Mutating a minibinder against the S1 motif domain of RRP5

The target was the S1 motif domain of the rRNA biogenesis protein RRP5 from Arabidopsis thaliana.

Target sequence: GSIVSGIIDTITSQAVIVRVKSKSVVKGTISAEHLADHHEQAKLIMSLLRPGYELDKLLVLDIEGNNMALSSK

Starting binder sequence: SPPSSAAVKRERGRYLRLGMLLSEKTMKKILKKAAKEKGVENLSELSQDELFEKLKENLDEIAKKEGKKFEEYSDDELDEIGKKYQ

The predicted pose of the binder on its target:
């Protein structure tokens, strides 16, 4: 598990998509369950996130090609 | 928000990451306080900017209670605060 930083690209109802800072062509996906332990808290946080915000200390859970599964926990 | 747009976006991310780490109990307290201070029944009545500002105010209070200003904490120290607040 590596640690990366991401710049928010897209926010959906189920996930936050970031561009990984160290490798700009790499996208990362943070699913809602990896934002917070509780569903309503995750939804609140997702409603406050904006494209361009930076999230640090994202744990890499899995890598497949140019896509990473990430956790903010 | 000039001239530190990138710095603002980074700092907003740090606040929201701490919000992700807080317990559901602590977050509910913050949100109830925010609703009461704004005189609303439901948080959906607040704009996203208003809601963020109320969250930030409460997190700044927690930071000062723990000993220093929010911007003075490392990311590791903020993680410890999140764990302490259940």

All structures here were computed, so every effect on binding is a prediction rather than a measurement.

The first trial made L51K in the binder's third helix, where leucine grazed target L44 and L48. The variant was expected to bind about as tightly, and the starting design remained the current lead. The lysine lay against target S47 and hydrogen-bonded to it, but contacts lost along the binder's first helix may have offset that gain.

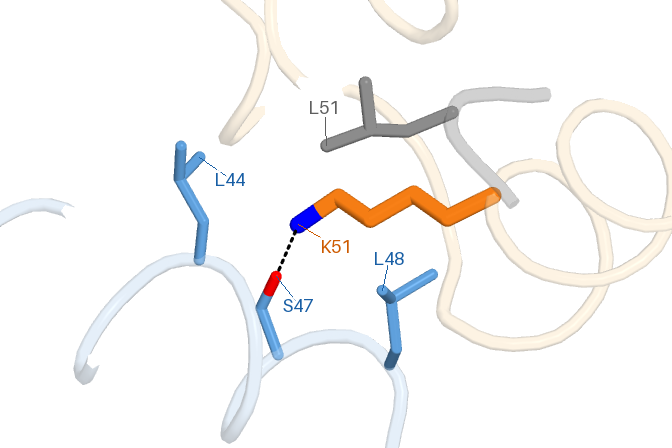
L51K beside target L44, S47 and L48, with the old side chain gray, the new one orange and target residues blue. Here and below, any dashes link polar atoms that lie close in one sampled model; the description keeps to bonds found in a majority of the models.

Trial 2 tested L22M+D79S. The backbone of binder loop residue L22 hydrogen-bonded to target Q41, and D79, in the fourth helix, formed a salt bridge with target K57. Of the two designs, the current lead was the better predicted binder. M22 kept the backbone bond, whereas S79 merely rested against the target lysine, making the lost charge pair a plausible cause.

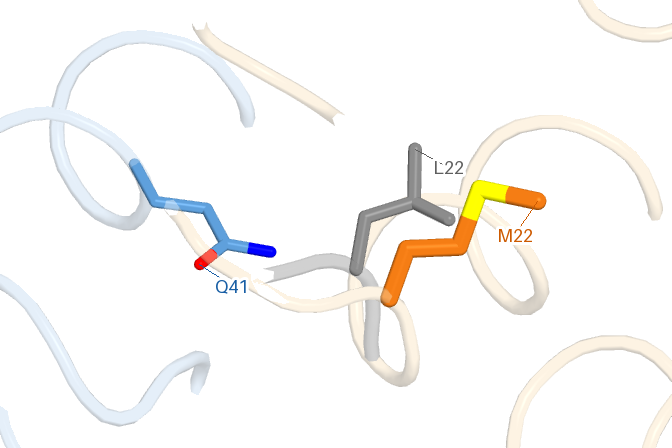
L22M beside target Q41.

Trial 3 made M20I+A35K. M20, in the first helix, nestled against target L35, I45, L49 and L55, while A35, in the second, had no lasting contact. The pair was likely a wash and was set aside. I20 reached target L35, I45 and S72 and kept its backbone bond to Q41, suggesting that a shorter hydrophobic side chain could serve here.

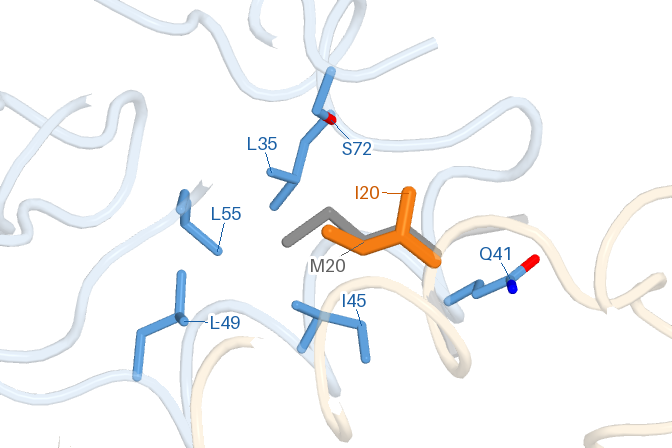
M20I among target L35, Q41, I45, L49, L55 and S72.

Trial 4, M20I+F52I, combined the same methionine replacement with a third-helix mutation, where F52 brushed target L48. Predicted binding was far worse. I20 packed against only target L35 and I45, and I52 met target Y53. Because M20I had been tolerated in the previous pair, suspicion fell on F52I or the combination.

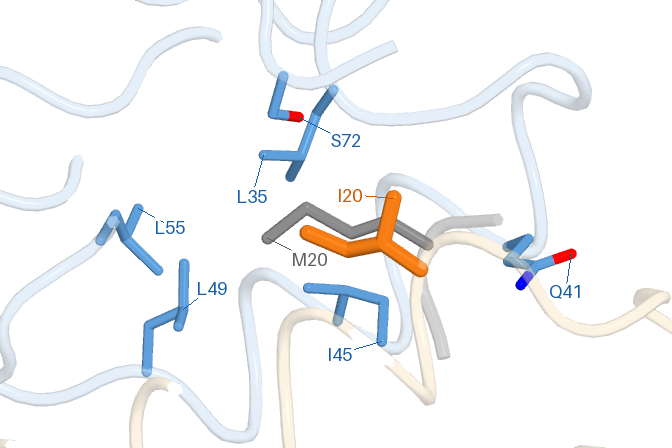
M20I in this second pairing, with target L35, Q41, I45, L49, L55 and S72.

Trial 5 introduced R12E+M20Y into the first helix, where R12 leaned on and hydrogen-bonded to target Y53, and M20 met the hydrophobic patch around target I45. Binding was predicted to weaken greatly. The variant could not be placed reliably on the target. Tyrosine may have crowded the patch, or the charge reversal may have been responsible.

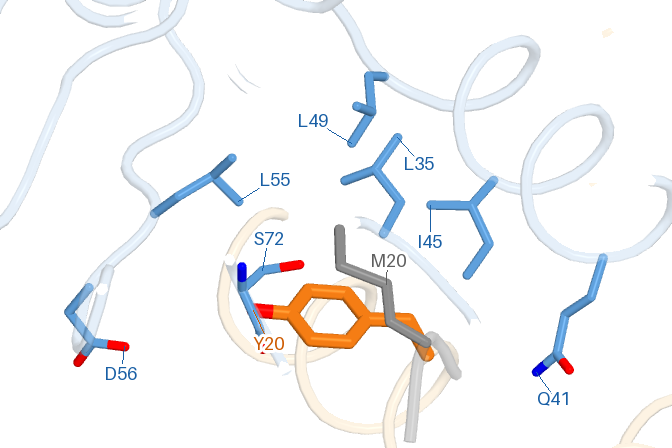
M20Y among target L35, Q41, I45, L49, L55, D56 and S72.

Trial 6 made M27K in the second helix, where methionine lay against target Q41 and L44. The binder was expected to hold much less tightly. No dependable bound arrangement emerged, though placing a charge against a target leucine could have been costly.

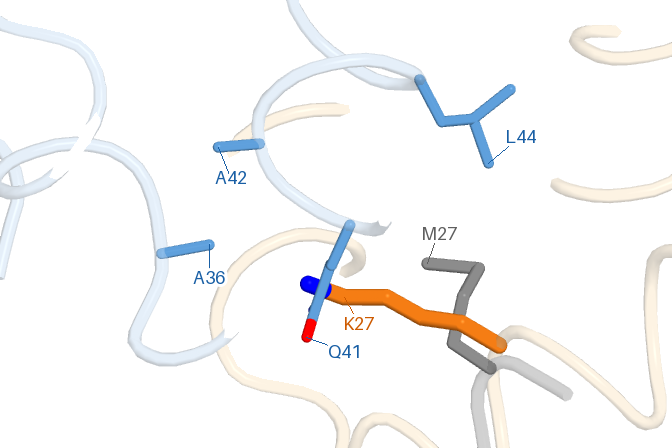
M27K overlaid on the earlier design's pose, near target A36, Q41, A42 and L44.

Trial 7 tested K9V, replacing a first-helix lysine that rested on target G52 and Y53. The current lead was by far the better predicted binder. The variant's position was uncertain, but valine is short and less suited to helices, so it may have sacrificed both reach and stability.

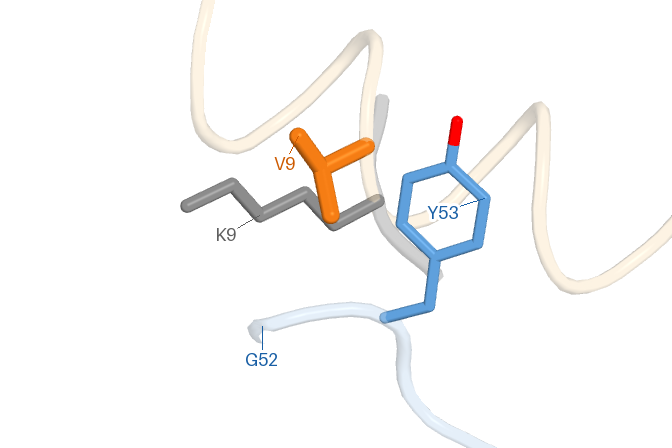
K9V beside target G52 and Y53.

Trial 8 made R12A+L21K in the first helix. R12 hydrogen-bonded to target Y53, and L21 only skimmed target Q41. This was likely an improvement, and it became the current lead. A12 still touched target Y53, binder F52 now settled against target L48 and Y53, and K21 took over from binder R17 in bonding to the backbone of target S72. Alanine may have made room for the phenylalanine, although neither mutation was tested alone.

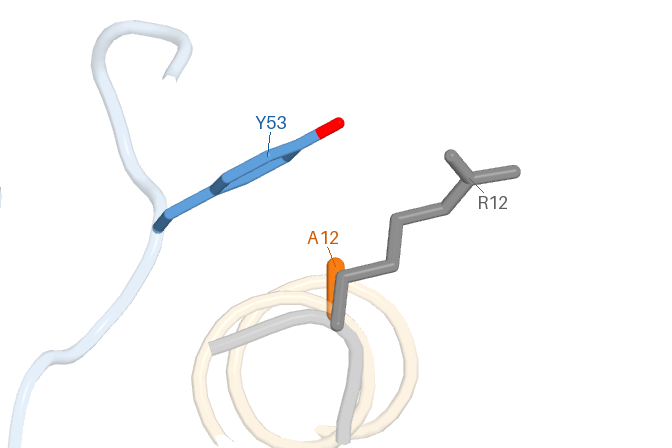
R12A beside target Y53.

Trial 9 tested E24D+L55G. E24, in the second helix, touched and hydrogen-bonded to target H38, while binder L55, in the third, grazed target L48. Modeled binding was far worse, with no trustworthy placement. Aspartate might have fallen short of the histidine, and glycine might have loosened its helix.

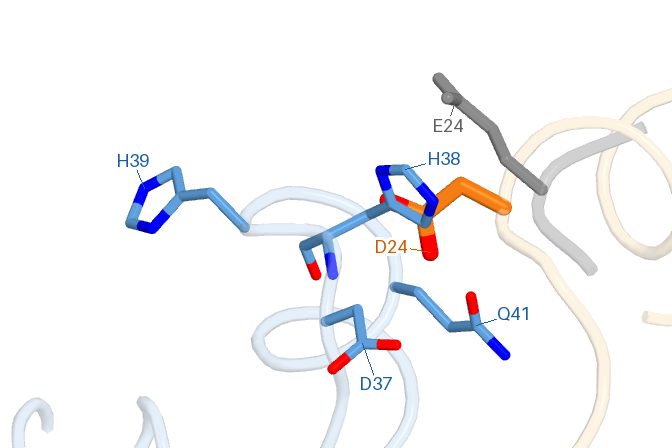
E24D overlaid on the earlier design's pose, near target D37, H38, H39 and Q41.

Trial 10 made R10A, replacing a first-helix arginine that formed salt bridges with target E54 and D56. Binding was predicted to weaken sharply. Alanine still touched target E54, but both bridges vanished, as did the binder's hydrogen bonds from K21 and E24. A long, positive side chain appeared to suit this acidic stretch.

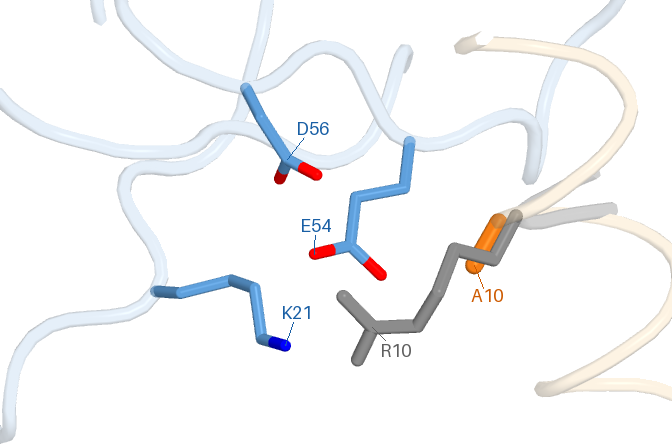
R10A with target residues K21, E54 and D56.

Trial 11 placed Q48E+F52A in the third helix. Q48 lightly touched target S47, L48 and R50, and F52 lay against target L48 and Y53. The binder was expected to bind less tightly. E48 gained a salt bridge with target R50, but A52 scarcely reached target L48, so losing the ring probably outweighed the new charge pair.

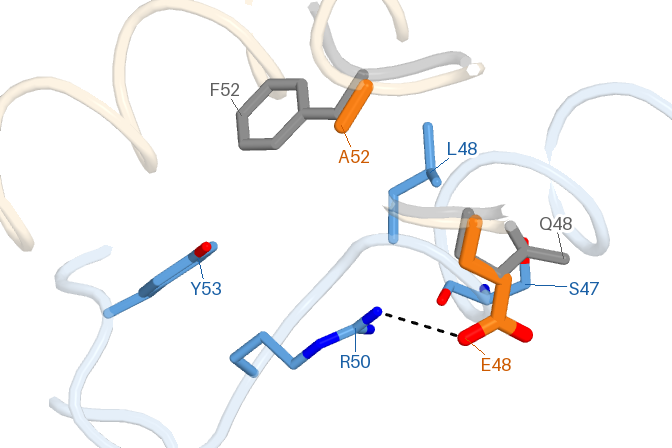
Q48E+F52A near target S47, L48, R50 and Y53.

Trial 12 made F52I alone, replacing that same ring beside target L48 and Y53. The current lead was predicted to be much the stronger binder. Isoleucine retained target L48 but lost Y53, and hydrogen bonds from binder M20 and K21 disappeared. Hydrophobicity alone seemed insufficient without the breadth to span both target residues.

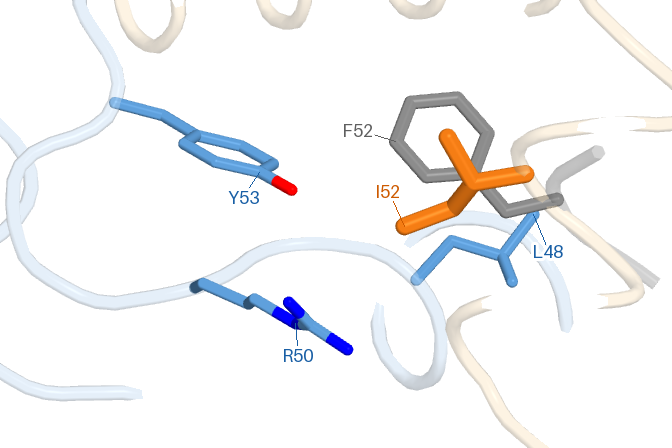
F52I near target L48, R50 and Y53.

Trial 13 tested R17A+K21R in the first helix. R17 bonded to the backbone of target D56 and lay against target K57 despite their like charges, while K21 bonded to the backbone of target S72. The pair was likely a major setback. A17 made no stable contact and R21 only brushed the target, suggesting that those bonds mattered more than any relief from repulsion.

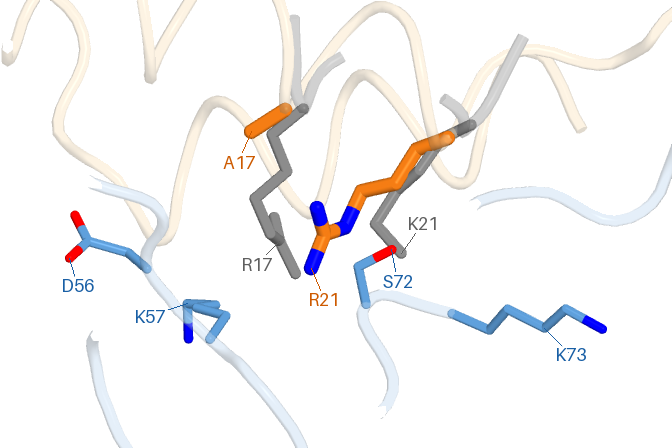
R17A+K21R near target D56, K57, S72 and K73.

Trial 14 made L16V in the first helix, where leucine contacted target L48, L49 and Y53. Computed binding was far worse. Valine no longer reached the tyrosine, and the backbones of binder G19 and M20 lost their bonds to target Q41. The shorter, branched side chain may have unsettled the way the helix sat.

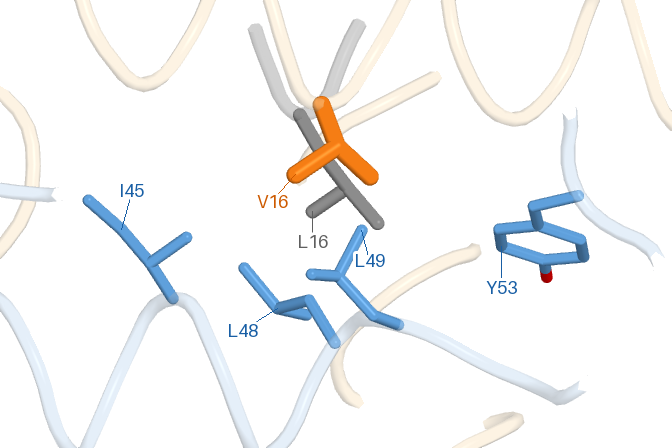
L16V among target I45, L48, L49 and Y53.

Trial 15 introduced A12W+Q48V. A12 touched target Y53, and Q48 skirted target S47, L48 and R50. Binding was expected to weaken greatly, and the complex was too uncertain to reveal why. Tryptophan could have crowded the tyrosine, but the valine may also have contributed.

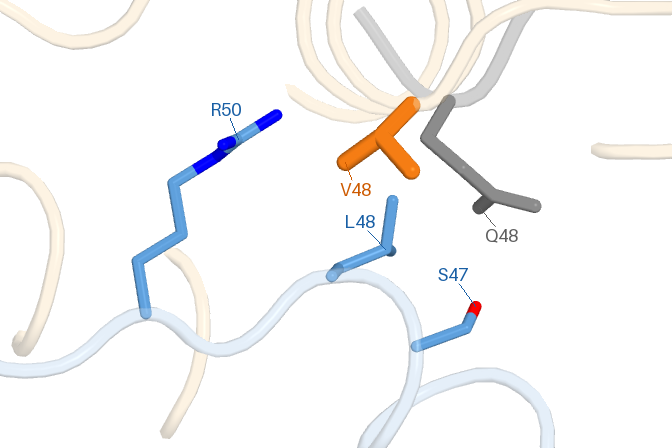
Q48V near target S47, L48 and R50.

Trial 16, A12N+D76Q, changed the alanine beside target Y53 and a fourth-helix aspartate that formed a salt bridge with target K57. The variant was expected to bind far less tightly and had no reliable placement. Either a polar group against the ring or the loss of a complementary charge could have been responsible.

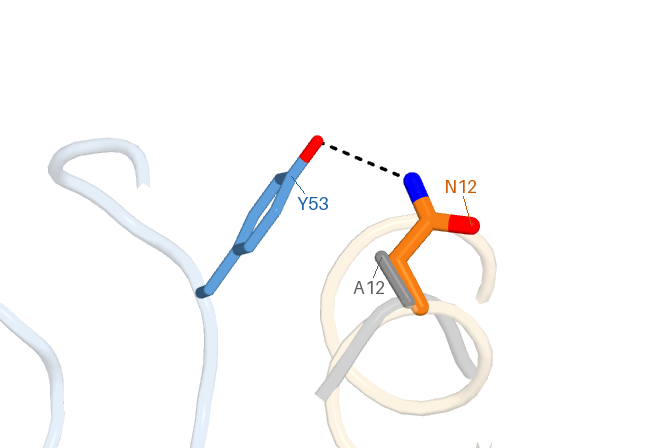
A12N beside target Y53.

Trial 17 tested G19A+D75S. The backbone of G19, in the first helix, bonded to target Q41. D75, in the fourth, touched target K57 and sat near the similarly charged target D56. The variant was the better predicted binder and became the current lead. A19 kept its bond, and S75 hydrogen-bonded to target D56, although binder R10 lost its salt bridges and M20 its backbone bond. Reduced repulsion, a helix steadied by alanine, or both could explain the gain.

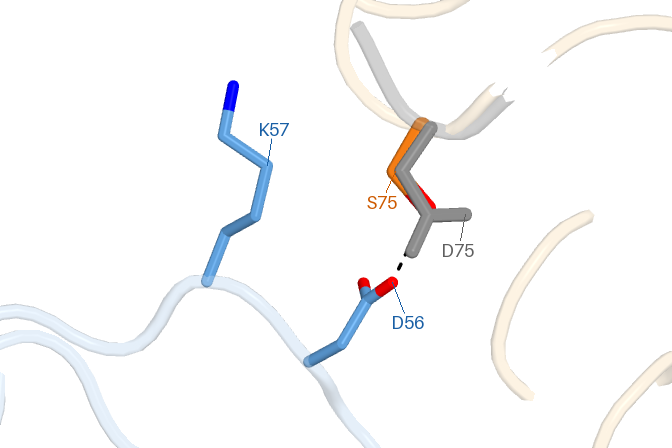
D75S beside target D56 and K57.

Trial 18 made E24W in the second helix, where glutamate now simply rested on target H38. It was likely an improvement and was carried into the current lead. Tryptophan spread across target H38, E40 and Q41, and binder K21 gained contact with target K73. The broad ring probably helped by covering more surface.

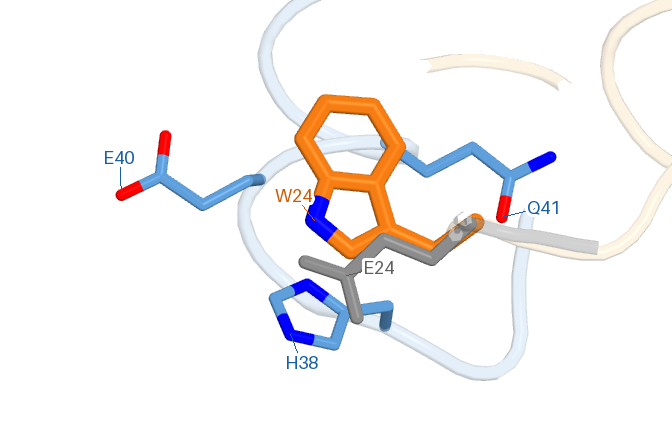
E24W with target H38, E40 and Q41.

Trial 19 placed R14K+K21E in the first helix. R14 grazed target E54, while K21 bonded to the backbone of target S72 and touched target K73. Predicted binding was worse. K14 had no persistent contact, and E21 only skimmed the lysine's former partners. A new salt bridge between binder R17 and target D56 apparently failed to compensate.

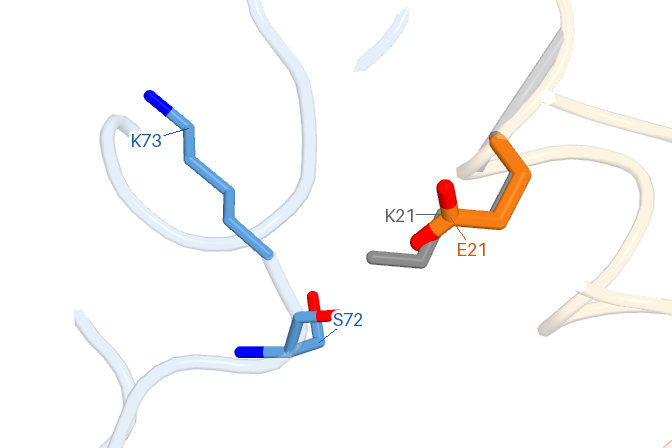
K21E beside target S72 and K73.

The best design came from trial 18 and carried R12A+G19A+L21K+E24W+D75S. Its interface was modeled with confidence, and it was predicted to bind far better than the start.

Final binder sequence: SPPSSAAVKREAGRYLRLAMKLSWKTMKKILKKAAKEKGVENLSELSQDELFEKLKENLDEIAKKEGKKFEEYSSDELDEIGKKYQ

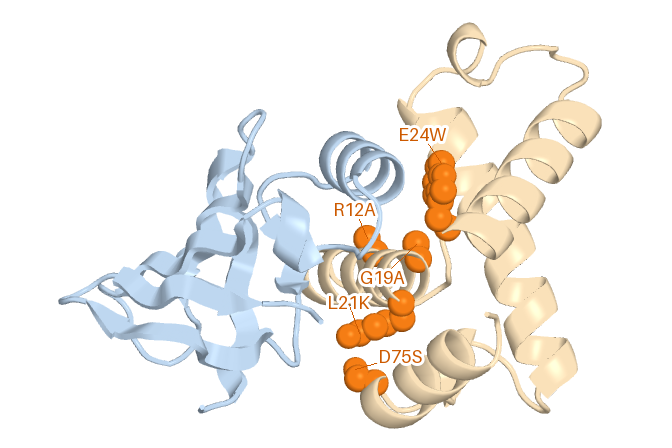
The final complex, with the target pale blue, the binder pale orange and side chains that differ from the start as orange spheres.

Overall, the predictions favored a hydrophobic center, with binder L16 and F52 spanning target L48 and Y53, methionine or perhaps isoleucine at position 20 against target L35 and I45, and binder M27 and L31 along target Q41 and L44. Around it they favored long, positive side chains at binder positions 9, 10, 17 and 21, and tryptophan at 24 beside target H38. Paired mutations gave less direct support to alanine at 12 and 19, a small neutral hydrogen-bonding residue at 75 near target D56, and aspartates at 76 and 79 facing target K57. The predictions argued against shortening binder K9, R10, L16 or F52, putting lysine at 27 and, more tentatively, placing large aromatic rings at 12 or 20.